Scientist: The target is a HIT domain-containing protein from the Microgenomates group: MNDTSTGSVQDCVFCKIVAGEIPAKKEYEDNDILVFRDIHPKATIHLLIVPKKHIEQFADLVDDTWEIWLKMNKMAQELIASFELRKVGYRLVVNGAGAALIQHLHLHLLGEIEHTMDI

The starting antibody Fv, numbered sequentially along each chain, is: VH: QVQLQQSGPRLVRPSQTLSLTCAISGDSVNKRLVDWSWIRQSPSRGLEWLGRTFYRIKWLNDYAVSVKSRITVNPDTSRNQFTLQLNSVTPEDTALYYCAREGVSGREGPSGFSYWGQGTLVTVSS VL: QSALTQPASVSGSPGQSITISCTGTSSDIGFENWVSWYQQHPDKAPKVLLYEASKRASGVSSRFSGSKSGNTASLTISGLQAEDQADYHCSSLAGGGTDVFGGGTKLTVL

Predicted starting complex, target first:
Amino acid sequence: MNDTSTGSVQDCVFCKIVAGEIPAKKEYEDNDILVFRDIHPKATIHLLIVPKKHIEQFADLVDDTWEIWLKMNKMAQELIASFELRKVGYRLVVNGAGAALIQHLHLHLLGEIEHTMDI
Amino acid sequence: QVQLQQSGPRLVRPSQTLSLTCAISGDSVNKRLVDWSWIRQSPSRGLEWLGRTFYRIKWLNDYAVSVKSRITVNPDTSRNQFTLQLNSVTPEDTALYYCAREGVSGREGPSGFSYWGQGTLVTVSS
Amino acid sequence: QSALTQPASVSGSPGQSITISCTGTSSDIGFENWVSWYQQHPDKAPKVLLYEASKRASGVSSRFSGSKSGNTASLTISGLQAEDQADYHCSSLAGGGTDVFGGGTKLTVL
């Protein structure tokens, strides 16, 4: 039976990036997670932390994928430390459903952002 | 100002390992947001990117598919350099070898290979 | 063969404009603006001219401009000068996080 989600693996840009079909500037990779640069950055540092498994959005997390979400957030904390973003400001953003352009769970890490940046 | 100085032998026999060193001044090999690459040039293939090493949270590597089984690119933070090792060379590996620094957009300036070593012509011959 | 296709040679007279193309597959060049252009004079290392398809590197003349549409990037040199005679190379980030180069273009200034 076809999955009723709109983000099938064949059409997913992030799945293609994970598979190496679409290029991305990698910043970190392990068995579960890929971190790469956003090509249209909204801040001096703009990274996308992405599970290799196709998960459409935050609301779809269940027991086994919750562990992947935990890894993604620990990775964000490590990247904040590595890029020294505590000194210059950072923001973590997860978009879901109509707020997301790509229906593959991704955590934005924005660094070197001004205090007045709108929410 | 960033400068890259290459060293290594200019003649290597077939089946041996080609080893080159790129010494960095004006920058650190473990600088985040930049990548350190080896690129070679020959009349028959033009410029060919071979691989890179880079540090973010840990050291990572990317290698060209054509050489992936034979190549290693290693950093050396104590000497502020990085090396190319290419195993089991053949005459087809004869080329002018360059090291280069690749920037990533954002904090560290322009992307692309903005700094190049002077080049080392390596001949693979009996 | 090179992953990116460039014409082997182009020529022009001083003062003219010329354009060098760089074409590849979607996975080698087509998704985003990760294209760079390099000028190489004889016996010299390449020098970056453009990055991110159209941005000029520091100190590069405004006579050099670039664009990208789909799987094809273009380098345009306007007001051609004798010192522009050189080899020109394109590169792009490709799938799997690798880099690919074009075969190179020899520009002759007549």

Colleague: All structures and changes in binding here are predictions, not measurements.

Scientist: What does light-chain G97F do? The glycine only grazes target Ala24.

Colleague: Predicted binding is greatly improved, making this mutant the incumbent. Phe97 rests against target Ile17, Ala24, Lys26 and Leu34, probably covering a largely nonpolar patch that glycine leaves open.

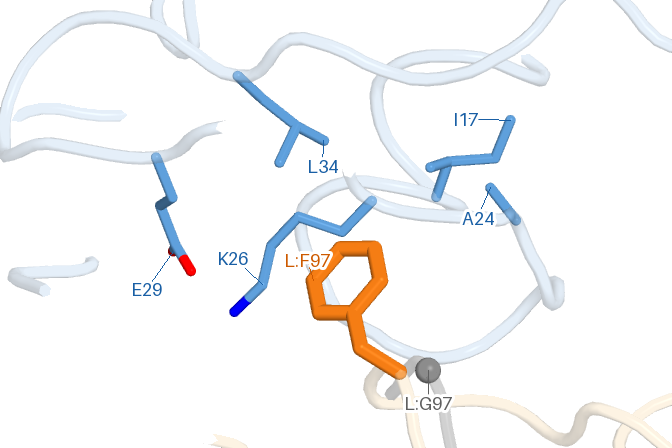
Light-chain G97F, with the old residue gray, the new one orange, and target Ile17, Ala24, Lys26 and Leu34 blue. The close-ups each come from a single predicted structure, whose polar contacts are dashed; the discussion ignores those that don't recur across predictions.

Scientist: And heavy-chain L33P with light-chain E32R? Leu33 touches target Phe83, and Glu32 touches target Ile39.

Colleague: Computed binding goes down sharply, so the incumbent stays. No reliable pose emerges. Proline may distort its loop, or the charge reversal may be unwelcome, but their effects cannot be separated.

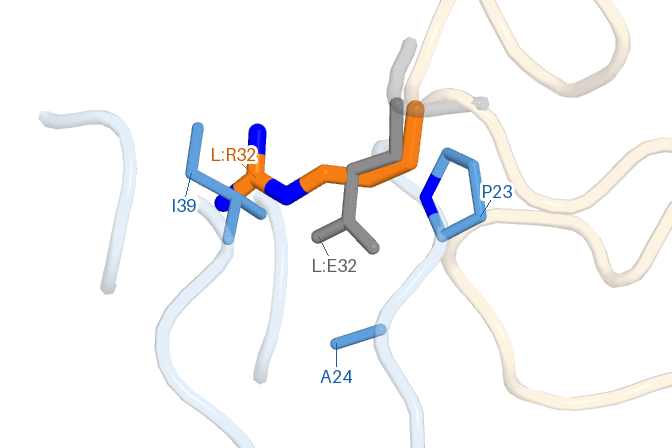
Light-chain E32R, superimposed on the incumbent's pose, near target Pro23, Ala24 and Ile39.

Scientist: What about light-chain E32V alone, at that same contact with target Ile39?

Colleague: The predicted effect is strongly negative. Val32 hardly reaches Ile39, the pose shifts, and light-chain Phe31 leaves target Ile22 and Pro23. A short, branched side chain may support this loop poorly.

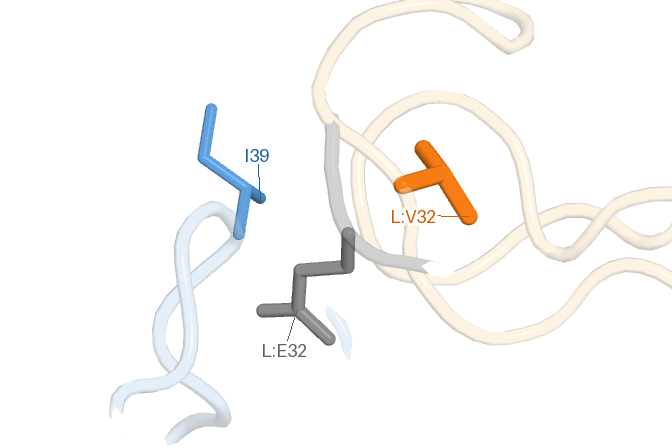
Light-chain E32V beside target Ile39, with the earlier binder superimposed on the new pose.

Scientist: Take heavy-chain R32K with light-chain W34F. Arg32 hydrogen-bonds to target Ser82, while Trp34 lies against target Lys25.

Colleague: Predicted binding is improved, and both replacements join the incumbent. Lys32 rests on Ser82, and Phe34 meets target Pro23, Ala24 and Ile39. Light-chain Phe31 and Asn33 also gain contacts with Ile39, so the smaller ring may let the loop settle closer, though neither replacement is isolated.

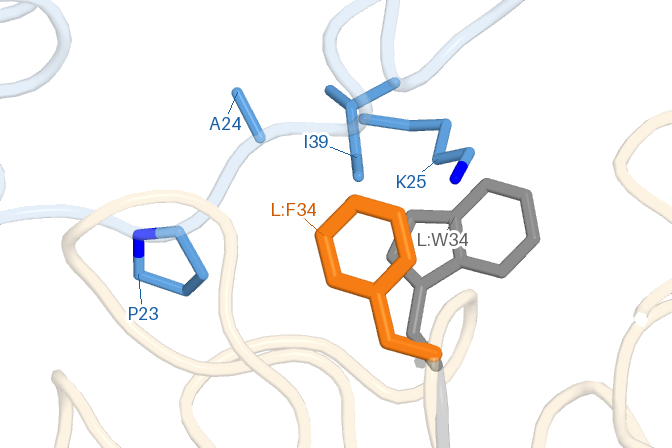
Light-chain W34F among target Pro23, Ala24, Lys25 and Ile39.

Scientist: How about heavy-chain L33R with light-chain A53V? Leu33 touches target Phe83, while Ala53 has no lasting contact.

Colleague: Predicted binding is greatly reduced, and neither is kept. Without a trustworthy pose, there are no contacts to show which is responsible.

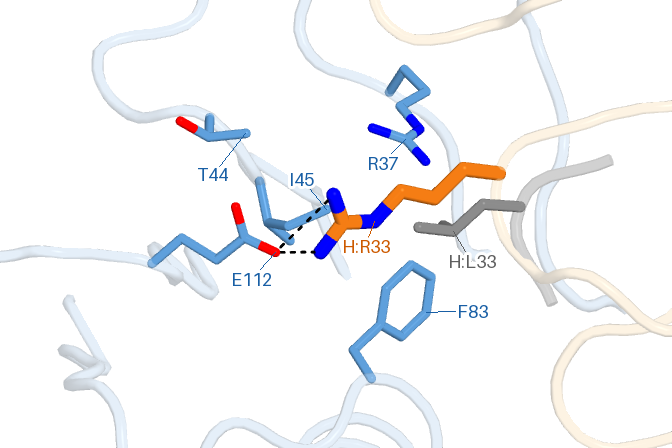
Heavy-chain L33R with target Ile45, Phe83 and Glu112.

Scientist: Light-chain Asp28 has no steady target contact either. What does D28N do?

Colleague: Computed binding goes down, so Asp28 stays. Asn28 just brushes target Pro23, while light-chain Phe31 and Asn33 lose target Ile39. The aspartate may help hold that loop in shape.

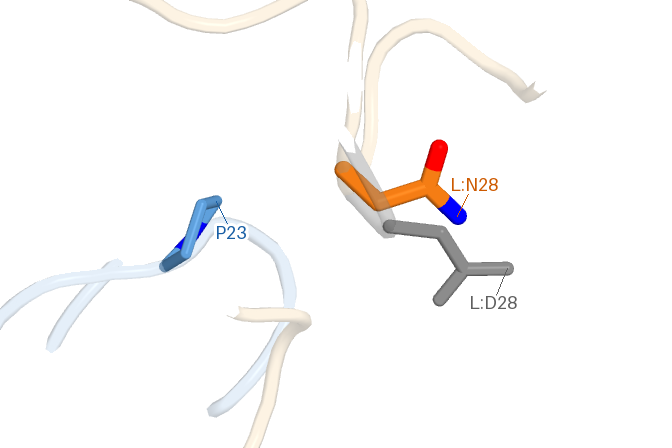
Light-chain D28N near target Pro23.

Scientist: Suppose light-chain D28N comes with heavy-chain L33R, replacing the leucine on target Phe83?

Colleague: Predicted binding is about unchanged, and the incumbent stands. Arg33 lies against target Ile45 and Phe83, hydrogen-bonds to the Phe83 backbone, and takes over a salt bridge to target Glu112 from heavy-chain Arg107. Since D28N alone is unfavorable, the arginine seems to compensate. That casts suspicion on light-chain A53V in the earlier pair.

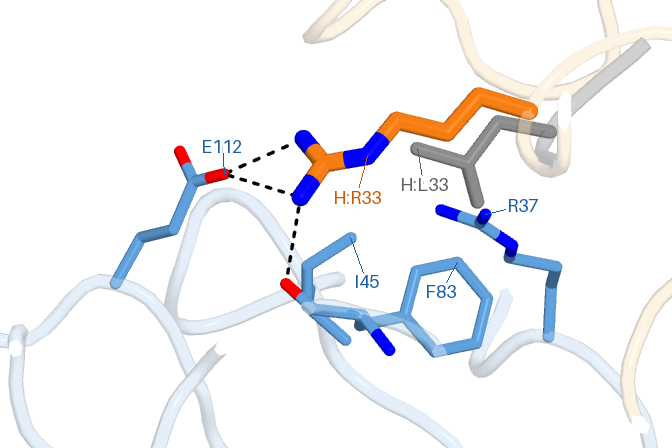
Heavy-chain L33R beside target Arg37, Ile45, Phe83 and Glu112.

Scientist: And heavy-chain G112A, where the glycine makes no consistent target contact?

Colleague: The predicted effect is roughly neutral, and it is not kept. The alanine does not engage the target either, so its methyl group probably has little to offer.

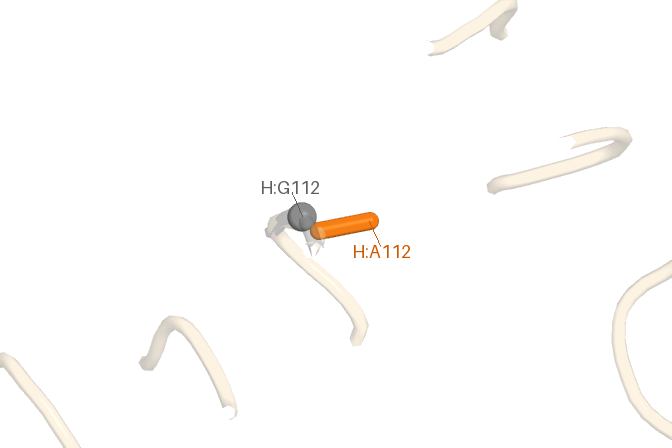
Heavy-chain G112A, with no target residue near enough to draw.

Scientist: What about heavy-chain K31N and L33R together? Lys31 has no steady target partner, and Leu33 still touches target Phe83.

Colleague: Computed binding goes up, and this mutant becomes the incumbent. Arg33 again meets target Ile45, Phe83 and Glu112, while heavy-chain Arg107 moves to target Pro41. Arginine plausibly suits this spot because its stem covers nonpolar residues and its tip reaches an acid. Asn31 makes no lasting contact, but could contribute indirectly.

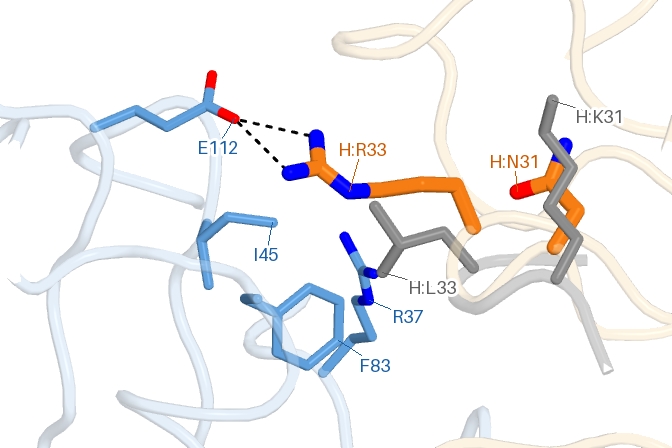
Heavy-chain L33R and K31N with target Arg37, Ile45, Phe83 and Glu112.

Scientist: Light-chain Phe34 sits against target Pro23, Ala24 and Ile39. How does F34Y fare?

Colleague: Predicted binding is essentially unchanged, so Phe34 stays. Tyrosine keeps the contacts with Pro23 and Ile39, and its hydroxyl appears to add nothing.

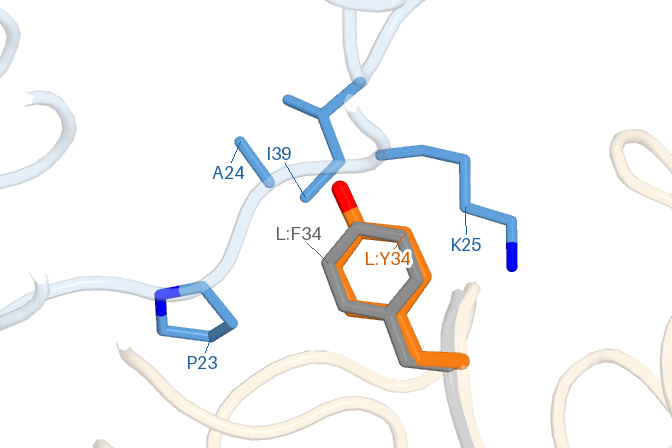
Light-chain F34Y among target Pro23, Ala24, Lys25 and Ile39.

Scientist: Consider heavy-chain F54K with light-chain F97E. Phe54 touches target Lys26 and Glu27, and Phe97 covers target Ile17, Ala24, Lys26 and Leu34.

Colleague: Computed binding goes down steeply, and the incumbent keeps both rings. Each new residue hydrogen-bonds to the Lys26 backbone, but of the packing at these positions, only Glu97 against Lys26 remains. Heavy-chain Asp62 also loses its salt bridge to that lysine. Lost nonpolar contact is a likely cause, though each replacement's share is unknown.

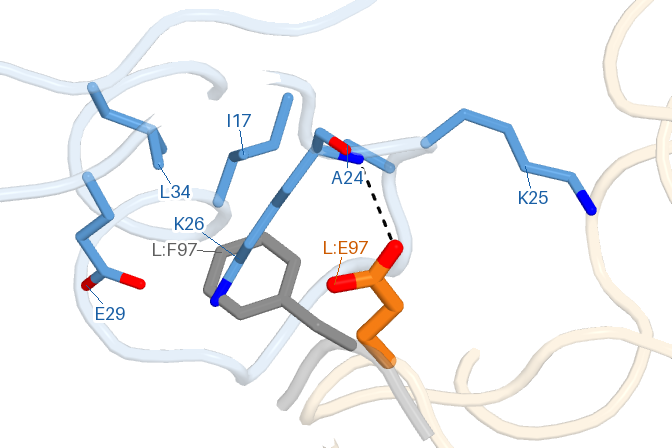
Light-chain F97E with target Ile17, Ala24, Lys26 and Leu34.

Scientist: And heavy-chain L60I with light-chain L93V? Leu60 rests on target Tyr28, and Leu93 on target Ala24 and Lys25.

Colleague: Computed binding holds about level, so neither is adopted. Ile60 still meets Tyr28, while Val93 only skims target Pro23, Ala24 and Lys25. A new hydrogen bond from heavy-chain Lys58 to the target's Glu29 backbone may offset the looser fit.

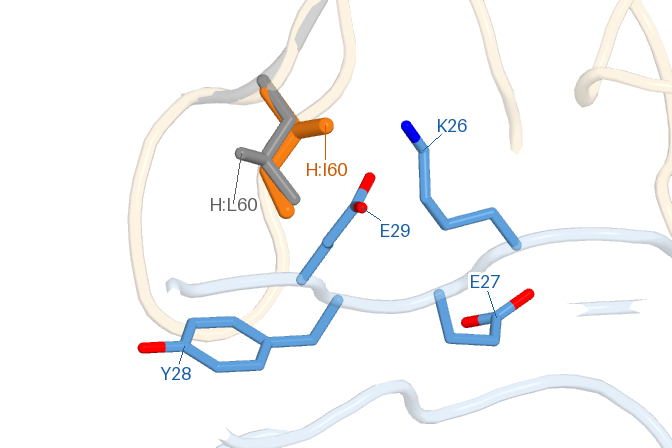
Heavy-chain L60I near target Lys26, Glu27, Tyr28 and Glu29.

Scientist: What of heavy-chain E108K with light-chain G95F? Glu108 forms a salt bridge with target Arg37 and touches target Thr44. Gly95 grazes target Gly20, Ile22 and Pro23.

Colleague: This mutant has a large negative predicted effect and is dropped. No dependable pose results. Lysine might repel Arg37, or phenylalanine might not fit where glycine does, but both ideas are conjecture.

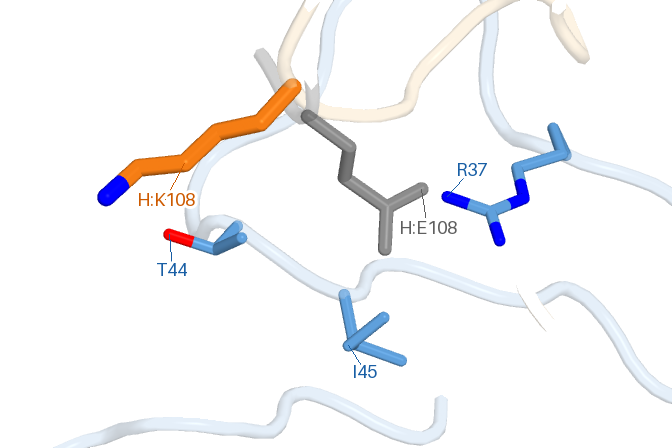
Heavy-chain E108K, superimposed on the incumbent's pose, near target Arg37, Thr44 and Ile45.

Scientist: Heavy-chain Arg107 lies along target Pro41, Ala43 and Thr44, hydrogen-bonding to the Pro41 backbone. What happens with R107S?

Colleague: Predicted binding is much the same, and Arg107 stays. Serine still touches Pro41 and Thr44 and bonds to the Thr44 backbone instead, suggesting that a long, charged side chain is dispensable here.

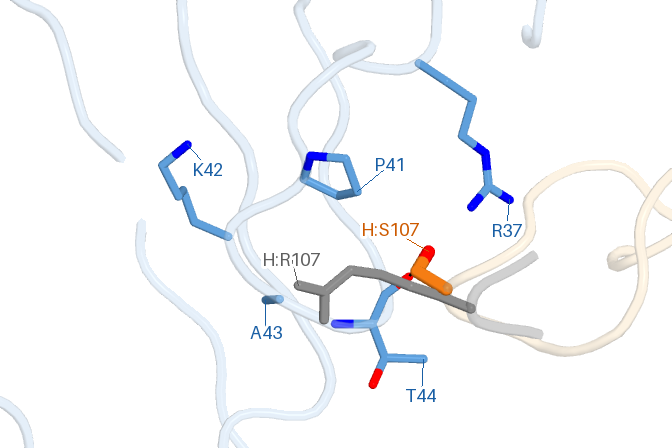
Heavy-chain R107S beside target Pro41, Ala43 and Thr44.

Scientist: How about heavy-chain K58H with light-chain L93W? Lys58 contacts target Tyr28, and Leu93 contacts target Ala24 and Lys25.

Colleague: Predicted binding is sharply reduced, leaving the incumbent in place. His58 keeps Tyr28, but Trp93 holds only Lys25, and light-chain Ser27 loses its hydrogen bond to the target's Glu21 backbone. Tryptophan may be too bulky, although histidine could also be responsible.

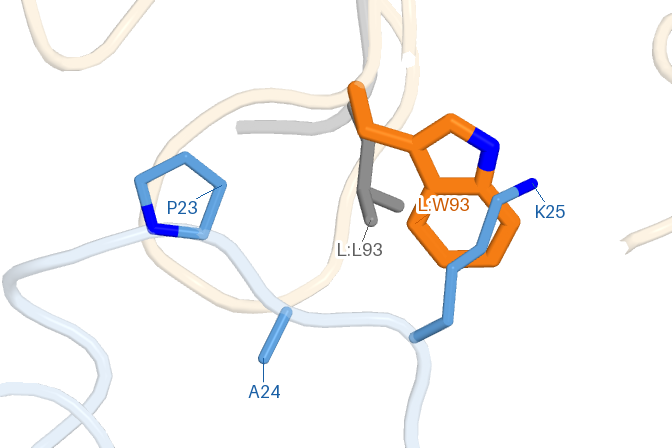
Light-chain L93W with target Pro23, Ala24 and Lys25.

Scientist: And heavy-chain K32R, restoring arginine where lysine rests on target Ser82?

Colleague: The predicted effect is about neutral, so Lys32 stays. Arginine adds hydrogen bonds to Ser82, while heavy-chain Arg33 loses target Ile45. This hints that light-chain W34F drove the gain it shared with R32K, though the surrounding residues now differ.

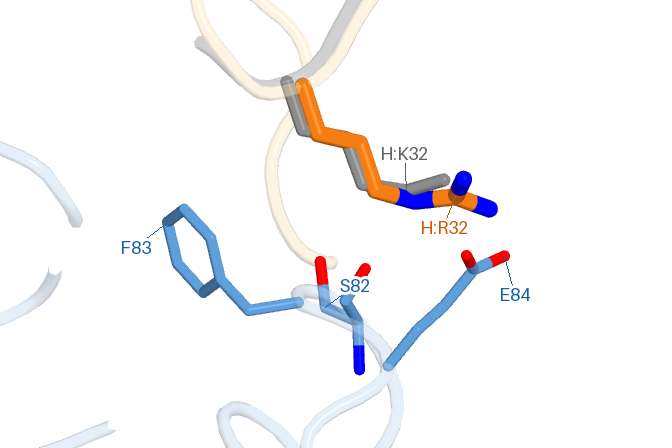
Heavy-chain K32R near target Ser82, Phe83 and Glu84.

Scientist: Which design comes out best overall?

Colleague: The incumbent, with heavy-chain K31N, R32K and L33R and light-chain W34F and G97F. Its predicted binding is greatly improved over the start, and its interface is modelled with confidence: VH: QVQLQQSGPRLVRPSQTLSLTCAISGDSVNNKRVDWSWIRQSPSRGLEWLGRTFYRIKWLNDYAVSVKSRITVNPDTSRNQFTLQLNSVTPEDTALYYCAREGVSGREGPSGFSYWGQGTLVTVSS VL: QSALTQPASVSGSPGQSITISCTGTSSDIGFENFVSWYQQHPDKAPKVLLYEASKRASGVSSRFSGSKSGNTASLTISGLQAEDQADYHCSSLAGGFTDVFGGGTKLTVL

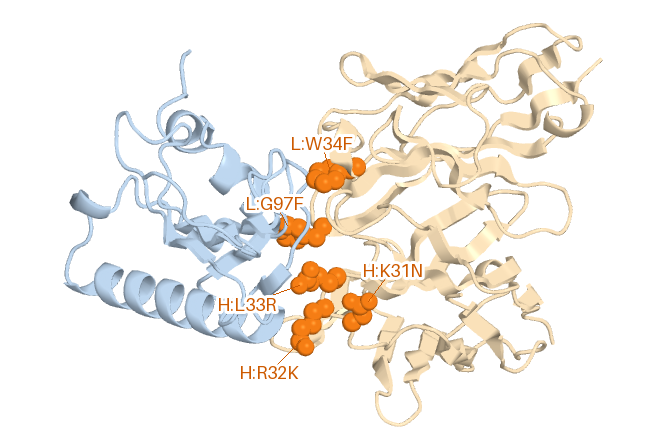
The final complex, with the target pale blue, the binder pale orange and the side chains that differ from the start as orange spheres.

Scientist: So what does this target want from a binder?

Colleague: On the light chain, the predictions most clearly favor a large nonpolar side chain, phenylalanine, at position 97, over target Ile17, Ala24, Lys26 and Leu34. They also support phenylalanine or tyrosine at 34, against target Pro23 and Ile39, with the loop's Asp28 and Glu32 retained.

On the heavy chain, they favor arginine at 33, spanning target Ile45, Phe83 and Glu112. Phe54, Ile57 and Leu60 provide packing along target Lys26 to Tyr28, while the acidic Asp35, Asp62, Glu102 and Glu108 pair with target Lys25, Lys26 and Arg37, though none of those binder residues is tested alone. Position 32 accepts lysine or arginine, and 107 accepts serine.

The predictions argue against valine at light-chain 32 and asparagine at light-chain 28. Less certainly, since the evidence comes from pairs, they discourage swapping interface rings for charges, reversing interface acids, proline at heavy-chain 33, and extra bulk at light-chain 53, 93 or 95.